# Reading the interface between a minibinder and CheC

The target is the chemotaxis protein CheC from Oscillatoriales, or possibly one domain of it. Its binding site is a largely helical surface formed mainly by the two ends of the chain, with nonpolar side chains bordered by charged ones.

Target sequence: MLLTEKQKIALSEFMKIVLSRRTATALSQLIGSDVTMKVAEVSLSPLSKLMTELPNQFNEDIVSVHQMFKGTMSGDALLLLNYSFAVKLTNLLRPDQEDYNLHLNVSSCEVLMEAGNILLNSYINMLGTLMGSQFTFSIPTFQIEPLPDLVKSLMMGKNEVRYVLMVDTTFQFYHNSVRGSLVFVSGVIPLSCLIKGIEASIDLAIPNP

Starting binder, 72 residues: SRDERIRRAIKGFIKQLLDFSKATGDESLKSKAEKFRDYFYRSDDVEQLADIGERFFLLFKLKKAIWEEENN

Computed backbone of the complex, before any changes:
Amino acid sequence: MLLTEKQKIALSEFMKIVLSRRTATALSQLIGSDVTMKVAEVSLSPLSKLMTELPNQFNEDIVSVHQMFKGTMSGDALLLLNYSFAVKLTNLLRPDQEDYNLHLNVSSCEVLMEAGNILLNSYINMLGTLMGSQFTFSIPTFQIEPLPDLVKSLMMGKNEVRYVLMVDTTFQFYHNSVRGSLVFVSGVIPLSCLIKGIEASIDLAIPNP
Amino acid sequence: SRDERIRRAIKGFIKQLLDFSKATGDESLKSKAEKFRDYFYRSDDVEQLADIGERFFLLFKLKKAIWEEENN
């Protein structure tokens, strides 16, 4: 079933509230660095619209850290960065390096996969807590590719409409910032399951007399 | 104070939940909102009340959107 416009708006507002309250300190607490994360914009759209909306934000090869998740809903979770922003983020996450890297290398890949794994798992597990569900994750993968190739791979072999939750973010290190996006893709949007999960969480949160 | 503003916002929101539940005939939401109201008056834990309120706000937004689509 396709989501209606009002359902998309409601889910976007839901995710914006959840993400805005929980993500400001998540990365610094988990990685142990002086990085914070700010959510700038959250939008929900069909995957087919990603080809038209995402290119306005990305004009270089895209660095992606990709995990699949499975639970009461299943899908793909990605950390996306312009190549130059990925280089900058890697250097900022590893301040003890003697040399500033101008390009990504094997060490950069490992750092970005770790950061992506921490962020993506944190967000999906937070959604799981709200829904009363547990999610499992694949091992992360790392790719550098043009944006059209990334979108094509996400659509490959799929005949169903898939939805994309786009989370525009900024990673802050004192006076430095790096822009990026967290992207969550699912074909099944279980609104009734989400509602039941939230209802159950309310029942548990209100103490009995 | 900050706590007084938060409590006032939650009180107003509980009224919204009850009004919506009565207008739409949502007995499950009505029952939960009544339990929240009762707890609101017996608790001084503003942080816990705000947490519960946030869960209700998320639920309310989804239920309102679904109801409006089904009735338009």
């Amino acid at each position: 079933m396709l989501l209606t416009e009002k359902q998309k708006i409601a889910l976007s507002e839901f995710m914006k509230i959840v993400l805005s309250r929980r993500t400001a300190t998540a990365l610094s607490q988990l990685i142990g660095s002086d990085v914070t994360m700010k959510v700038a914009e959250v939008s929900l759209s069909p995957l087919s619209k990603l080809m038209t909306e995402l290119p306005n934000q990305f004009n270089e090869d895209i660095v992606s850290v990709h995990q699949m998740f499975k639970g009461t809903m299943s899908g793909d979770a990605l950390l996306l960065l312009n190549y130059s922003f990925a280089v900058k983020l890697t250097n900022l996450l590893r301040p003890d390096q003697e040399d500033y890297n101008l390009h990504l290398n094997v060490s950069s890949c490992e750092v970005l996969m770790e950061a992506g794994n921490i962020l993506l798992n944190s967000y999906i597990n937070m959604l799981g807590t709200l829904m009363g569900s547990q999610f499992t994750f694949s091992i992360p993968t790392f790719q550098i590719e043009p944006l059209p190739d990334l979108v094509k791979s996400l659509m490959m072999g799929k005949n169903e409409v898939r939805y994309v939750l786009m989370v525009d973010t900024t990673f802050q290190f004192y006076h430095n910032s790096v822009r990026g996006s967290l992207v969550f893709v699912s074909g099944v949007i279980p609104l009734s399951c989400l509602i039941k999960g939230i209802e159950a969480s309310i029942d548990l949160a209100i103490p009995n007399p | 104070s900050r706590d007084e503003r938060i409590r006032r916002a939650i009180k107003g929101f509980i009224k919204q939940l009850l009004d919506f539940s009565k207008a739409t005939g949502d007995e499950s939401l009505k029952s939960k909102a009544e339990k929240f109201r009762d707890y609101f008056y017996r608790s001084d834990d503003v942080e816990q009340l705000a947490d519960i309120g946030e869960r209700f706000f998320l639920l309310f937004k989804l239920k309102k959107a679904i109801w409006e689509e089904e009735n338009n």

The structures and binding effects described here all come from prediction, not measurement.

The binder's third helix supplies most of the interface, lying against target residues such as F14, I195, I198 and I202. Its second helix reaches target I206 and P207, near the end of the chain. Each mutant is made from, and compared with, the current lead: the best design so far, initially the starting binder.

## The far end of helix 3

If the binder is given E69T, it is predicted to bind about as well as before. Binder E69 rests against target T4 and K6, whereas threonine touches target T4 and Q7. Elsewhere, binder F57 loses contact with target I17. A long acidic side chain seems dispensable at this edge, and the current lead stays as it is.

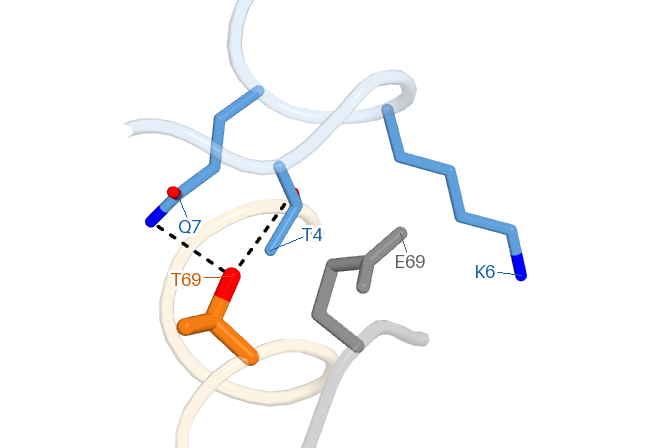
E69T beside target T4, K6 and Q7, with the old side chain in gray, the new one in orange and target residues in blue. Only one of the repeated predictions is pictured each time, with dashes for its possible hydrogen bonds; a bond that most other predictions lack is treated as absent in the text.

## Along the target's C-terminal stretch

The L59K mutant, set against the current lead, is predicted to be a far weaker binder. Binder L59, in helix 3, nestles against target I198, E199 and I202. With lysine, the binder cannot be placed reliably, so there are no new contacts to read. A likely cause is the cost of burying a charge among isoleucines, even with a glutamate nearby.

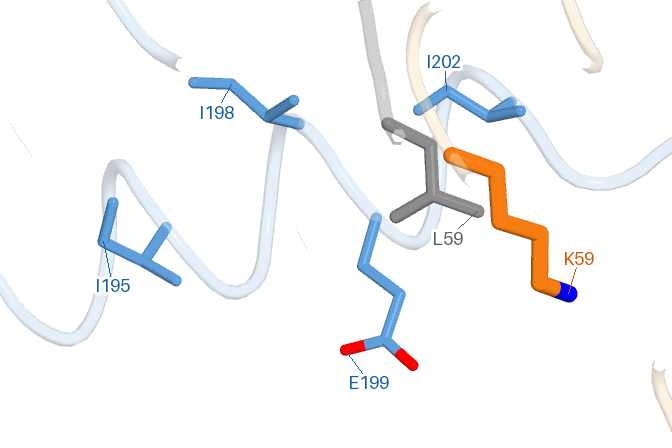
L59K with target I195, I198, E199 and I202.

For L59M, binding is expected to hold. Methionine meets the same target residues as leucine, and binder K63 picks up a contact with target I195. Being flexible, nonpolar and similar in volume, methionine probably fills the space about equally well. The current lead keeps leucine.

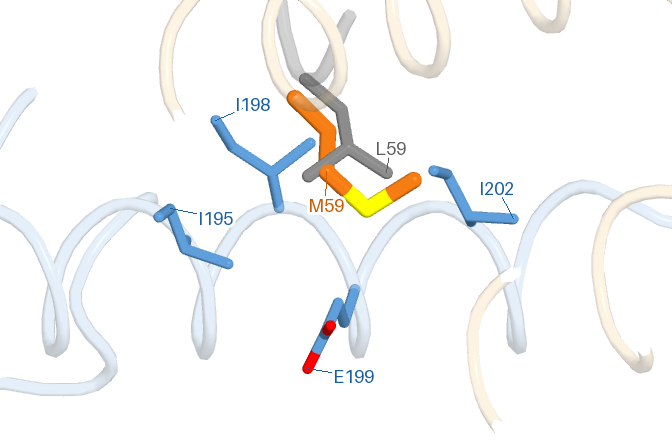
L59M with target I195, I198, E199 and I202.

The computed effect of K35A on target engagement is negligible. Binder K35, in helix 2, lies against target I206, which alanine only grazes. That contact appears to contribute little, perhaps because binder Y39, I52 and F56 also cover the same isoleucine. The change is not carried forward.

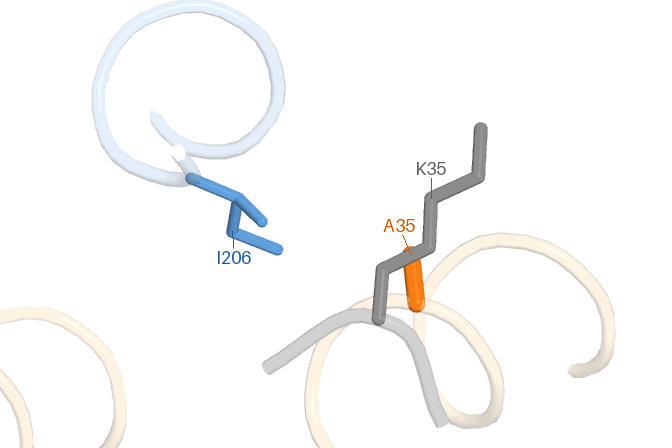
K35A beside target I206.

L59H is predicted to make the binder far less potent than the current lead. Leucine's fit against target I198, E199 and I202 gives way to a complex too uncertain to interpret. Histidine is rigid and polar, though often neutral. Taken with lysine and methionine, it suggests that this position needs a nonpolar chain that can adapt to the surface.

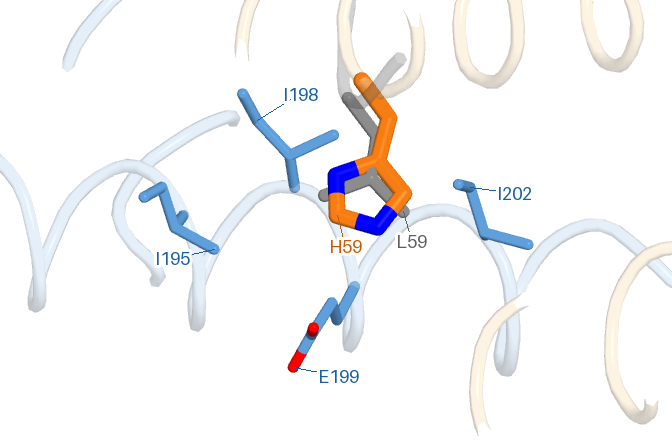
L59H with target I195, I198, E199 and I202.

The modelled outcome of F56W is a less stable complex. Binder F56, in helix 3, spans target I202 and I206, but tryptophan keeps only I202. Binder F36 gains target I206 and binder L59 gains target I195, while binder R55, F57 and E69 lose target A205, I17 and K6, respectively. Such scattered shifts suggest that the larger ring alters how the helix sits. Phenylalanine stays.

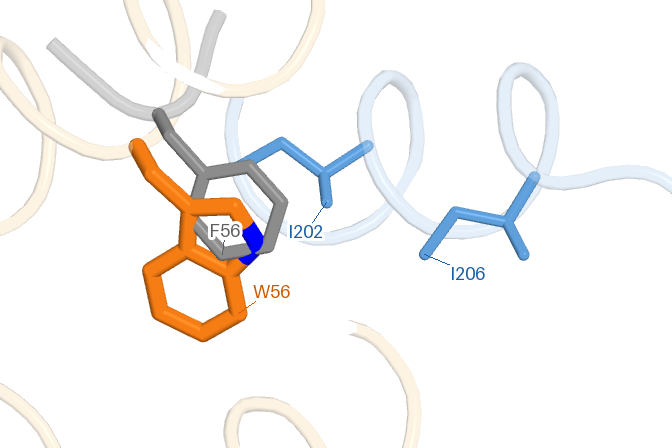
F56W beside target I202 and I206.

## The face around target F14

If the binder is given F57L, it is expected to bind the target better. Binder F57, in helix 3, touches target I17, whereas leucine settles against target F14. Binder K61 also gains contact with that ring, and binder R55 adds a hydrogen bond to target S201. The smaller, still nonpolar side chain may let the helix seat more comfortably. This mutant becomes the current lead.

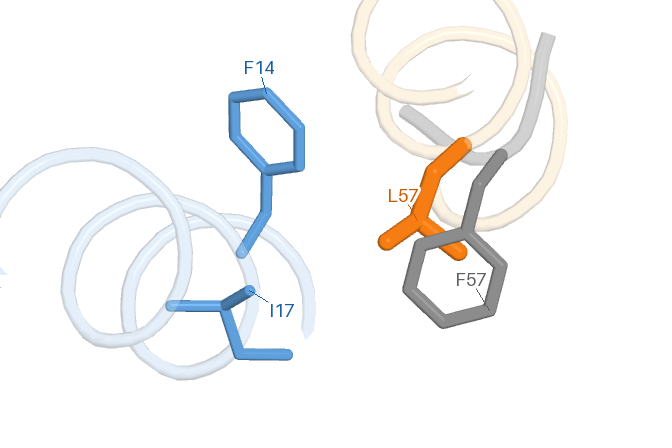
F57L beside target F14 and I17.

Set against this new lead, L62Y is a far weaker binder by prediction. In the current lead, binder L62 reaches from helix 3 to target L11 and L194. Tyrosine instead meets target A10, L191 and I195. Binder L58 gains target I17, V18 and L130, but binder E54 leaves target V18, binder L57 leaves target F14, and the added hydrogen bond from binder R55 disappears. The long, hydroxyl-tipped ring probably cannot fit where leucine does and displaces the helix.

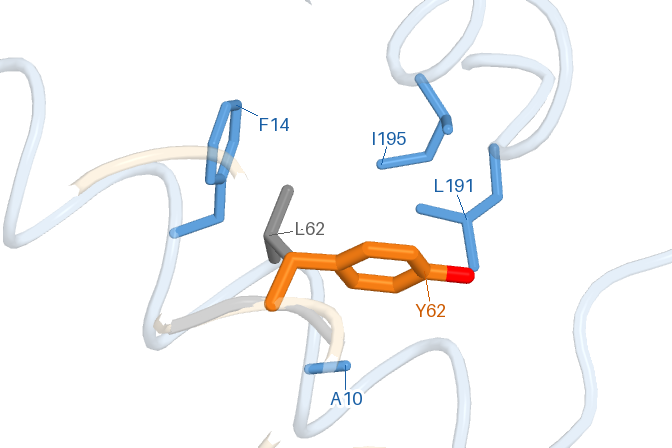
L62Y with target A10, F14, L191 and I195, the old binder superimposed on the new pose.

## The basic rim and the nonpolar middle

For A50R, binding is expected to rise. Binder A50, early in helix 3, has no consistent contact with the target, while arginine lies against target R21. This brings two positive charges together, so simple electrostatics does not explain the gain. Arginines can stack their flat ends and touch along their carbon chains, which may outweigh the repulsion. The current lead is now A50R+F57L.

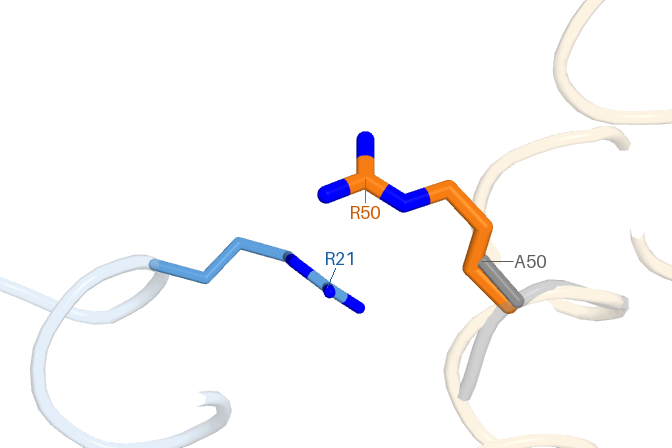
A50R beside target R21.

With F56L, predicted target engagement is comparable to that of the current lead. Leucine keeps target I202 and gives up target I206. Binder Y39 also loses target I206, and binder E68 loses its salt bridge to target K6. Since leucine sheds the same isoleucine contact as tryptophan without a penalty, bulk looks the likelier explanation for F56W. The current lead retains F56.

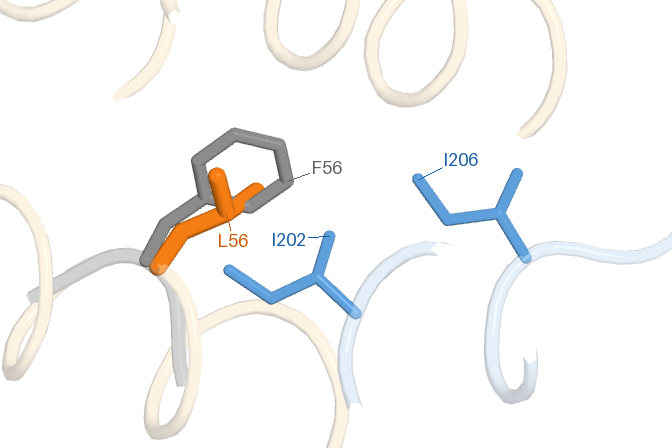
F56L beside target I202 and I206.

L62V is expected to render the binder far less potent. Valine trades leucine's contacts with target L11 and L194 for target L191 and I195. The salt bridges from binder E54 to target R21 and from binder K61 to target E13 are lost, as is the contact of binder A65 with target K6. Valine is nonpolar, but shorter and less suited to a helix. With both tyrosine and valine faring badly, this position appears to depend on leucine's reach and shape.

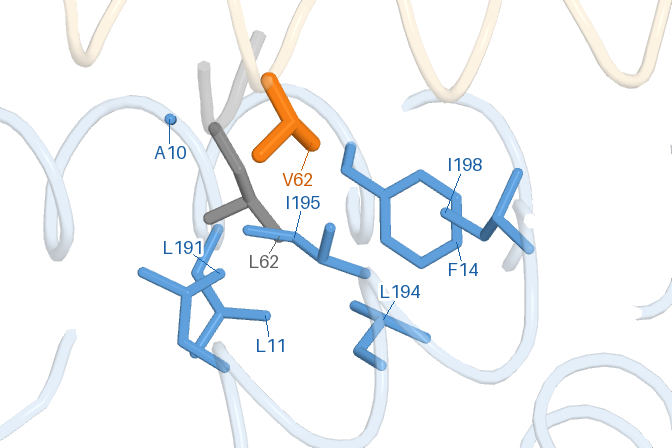
L62V among target A10, L11, F14, L191, L194, I195 and I198.

The computed outcome of E54D is a more stable complex. Binder E54, in helix 3, touches target V18 and forms salt bridges with target R21 and R22. Aspartate keeps exactly these partners, so the contacts alone do not explain the gain. One possibility is that the shorter side chain gives up less freedom of motion when it pairs with the arginines. The current lead becomes A50R+E54D+F57L.

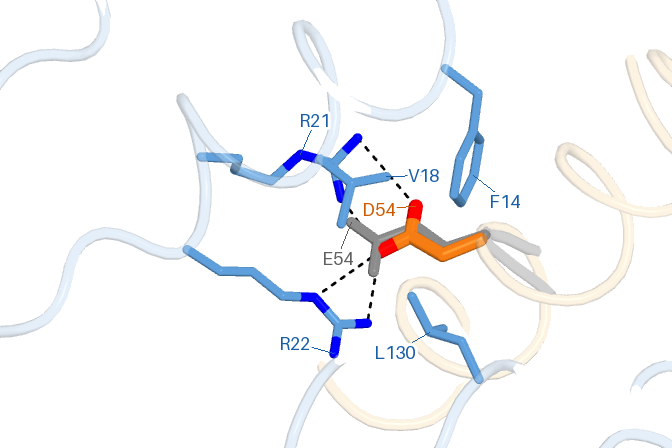
E54D with target F14, V18, R21, R22 and L130.

## The flank from target E199 to P207

Given F56I, the binder is predicted to bind much as the current lead does. Isoleucine holds target I202 but not target I206. Binder R55 gains a hydrogen bond to target S201, while binder L59 and L62 lose target I198 and L194, respectively. As with leucine, a medium-sized nonpolar side chain seems sufficient here. The change is not kept.

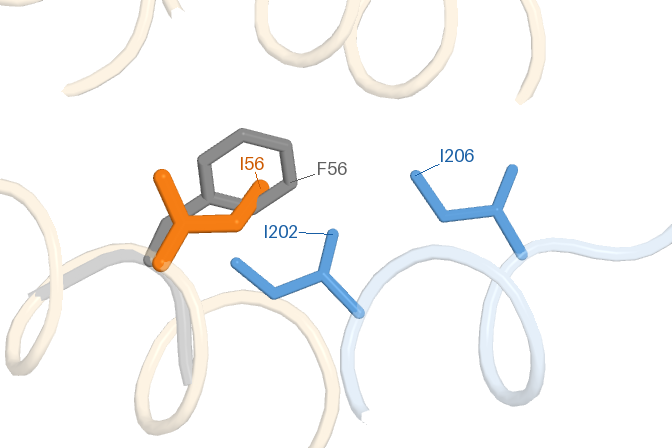
F56I beside target I202 and I206.

The Q48K mutant is modelled as roughly equivalent to the current lead. Binder Q48, near the start of helix 3, only brushes target A205 and P207. Lysine forms a hydrogen bond to the backbone of the alanine and leans on the proline. Such a bond at the edge of an interface may merely replace one with water, which would explain the lack of benefit. Glutamine stays.

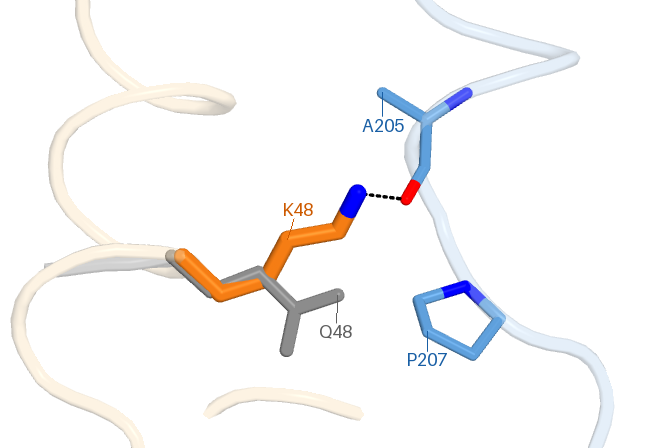
Q48K beside target A205 and P207.

For K63R, binding is expected to stay level. Lysine and arginine at this helix 3 position both form a salt bridge with target E199, although binder L59 loses target I198 in the mutant. Either positive side chain apparently serves, and the current lead keeps lysine.

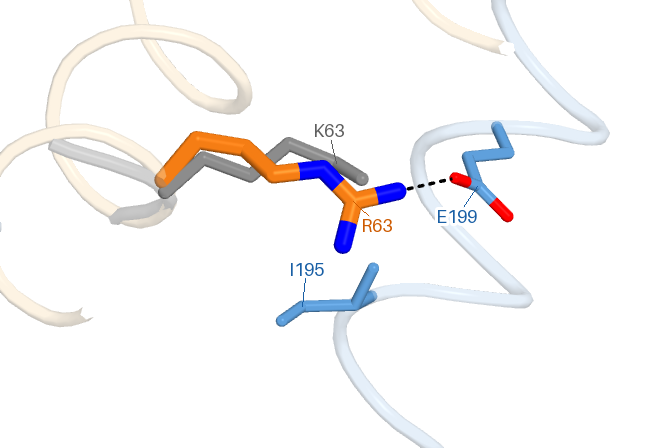
K63R beside target I195 and E199.

## The centre of helix 3

L58W sharply reduces predicted target engagement. Binder L58 sits against target F14 and I198. Tryptophan keeps both and also reaches target L11, L130 and M131, but binder R42, L59 and K61 lose target P209, I198 and F14, respectively. The large ring may act as a wedge, gaining neighbours for itself while spoiling the wider fit. Leucine is retained.

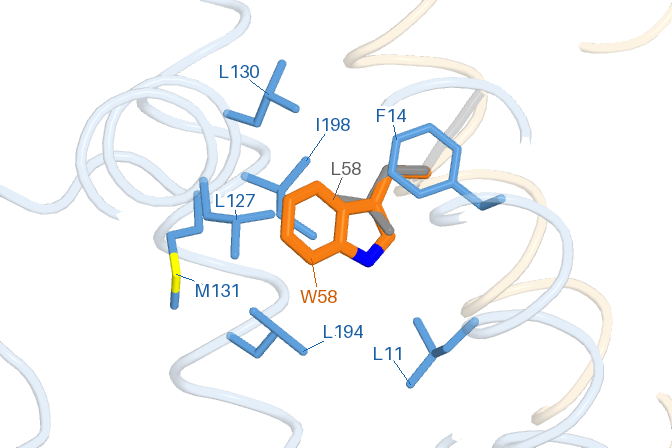
L58W among target L11, F14, L127, L130, M131, L194 and I198.

L57W is predicted to leave the binder less potent than the current lead. Tryptophan touches target F14, as leucine does, but binder K61 loses that ring and binder L59 loses target I198. The latter loss also occurs in mutants that fare no worse, so it is unlikely to be the whole cause. Leucine comes out ahead of both phenylalanine and tryptophan here, suggesting limited room for an aromatic ring.

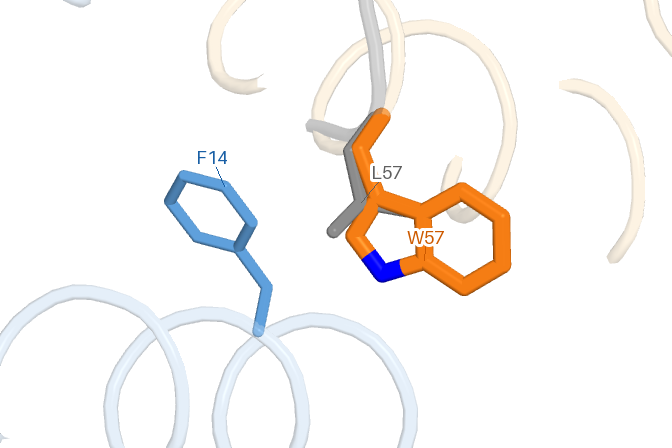
L57W beside target F14.

## The whole interface

The best design overall is A50R+E54D+F57L. It is predicted to bind far better than the starting binder, and its interface is modelled with confidence.

Final binder: SRDERIRRAIKGFIKQLLDFSKATGDESLKSKAEKFRDYFYRSDDVEQLRDIGDRFLLLFKLKKAIWEEENN

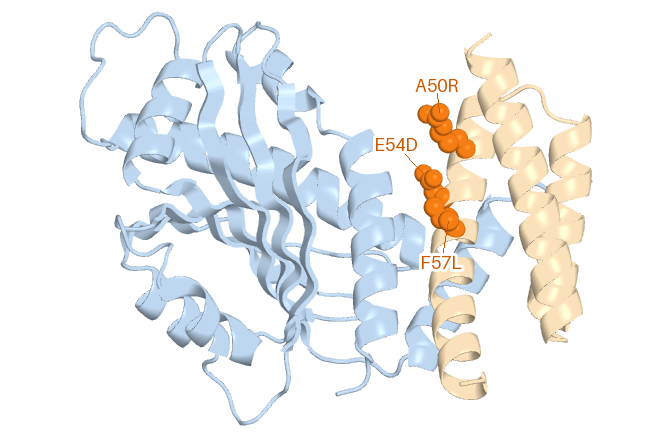
The whole final complex, with the target in pale blue, the binder in pale orange and the side chains of A50R+E54D+F57L as orange spheres.

## What CheC wants from a binder

The predictions favor a helix with a closely fitted nonpolar face, carried by leucines at binder positions 57, 58, 59 and 62. These meet target L11, F14, L194, I198 and I202. Methionine serves about equally at binder position 59, and position 56 accepts phenylalanine, leucine or isoleucine.

At the rim, they favor aspartate over glutamate at binder position 54, facing target R21 and R22, and arginine over alanine at position 50. Either lysine or arginine at position 63 pairs with target E199. Binder positions 35, 48 and 69 each tolerate the one change tried.

The largest predicted losses mark what most needs avoiding in the binder: lysine or histidine at 59, tryptophan at 58, and tyrosine or valine at 62. Tryptophan at 56 or 57 is also disfavored. In the middle of this site, the predictions reward nonpolar side chains of matching size and shape over added bulk.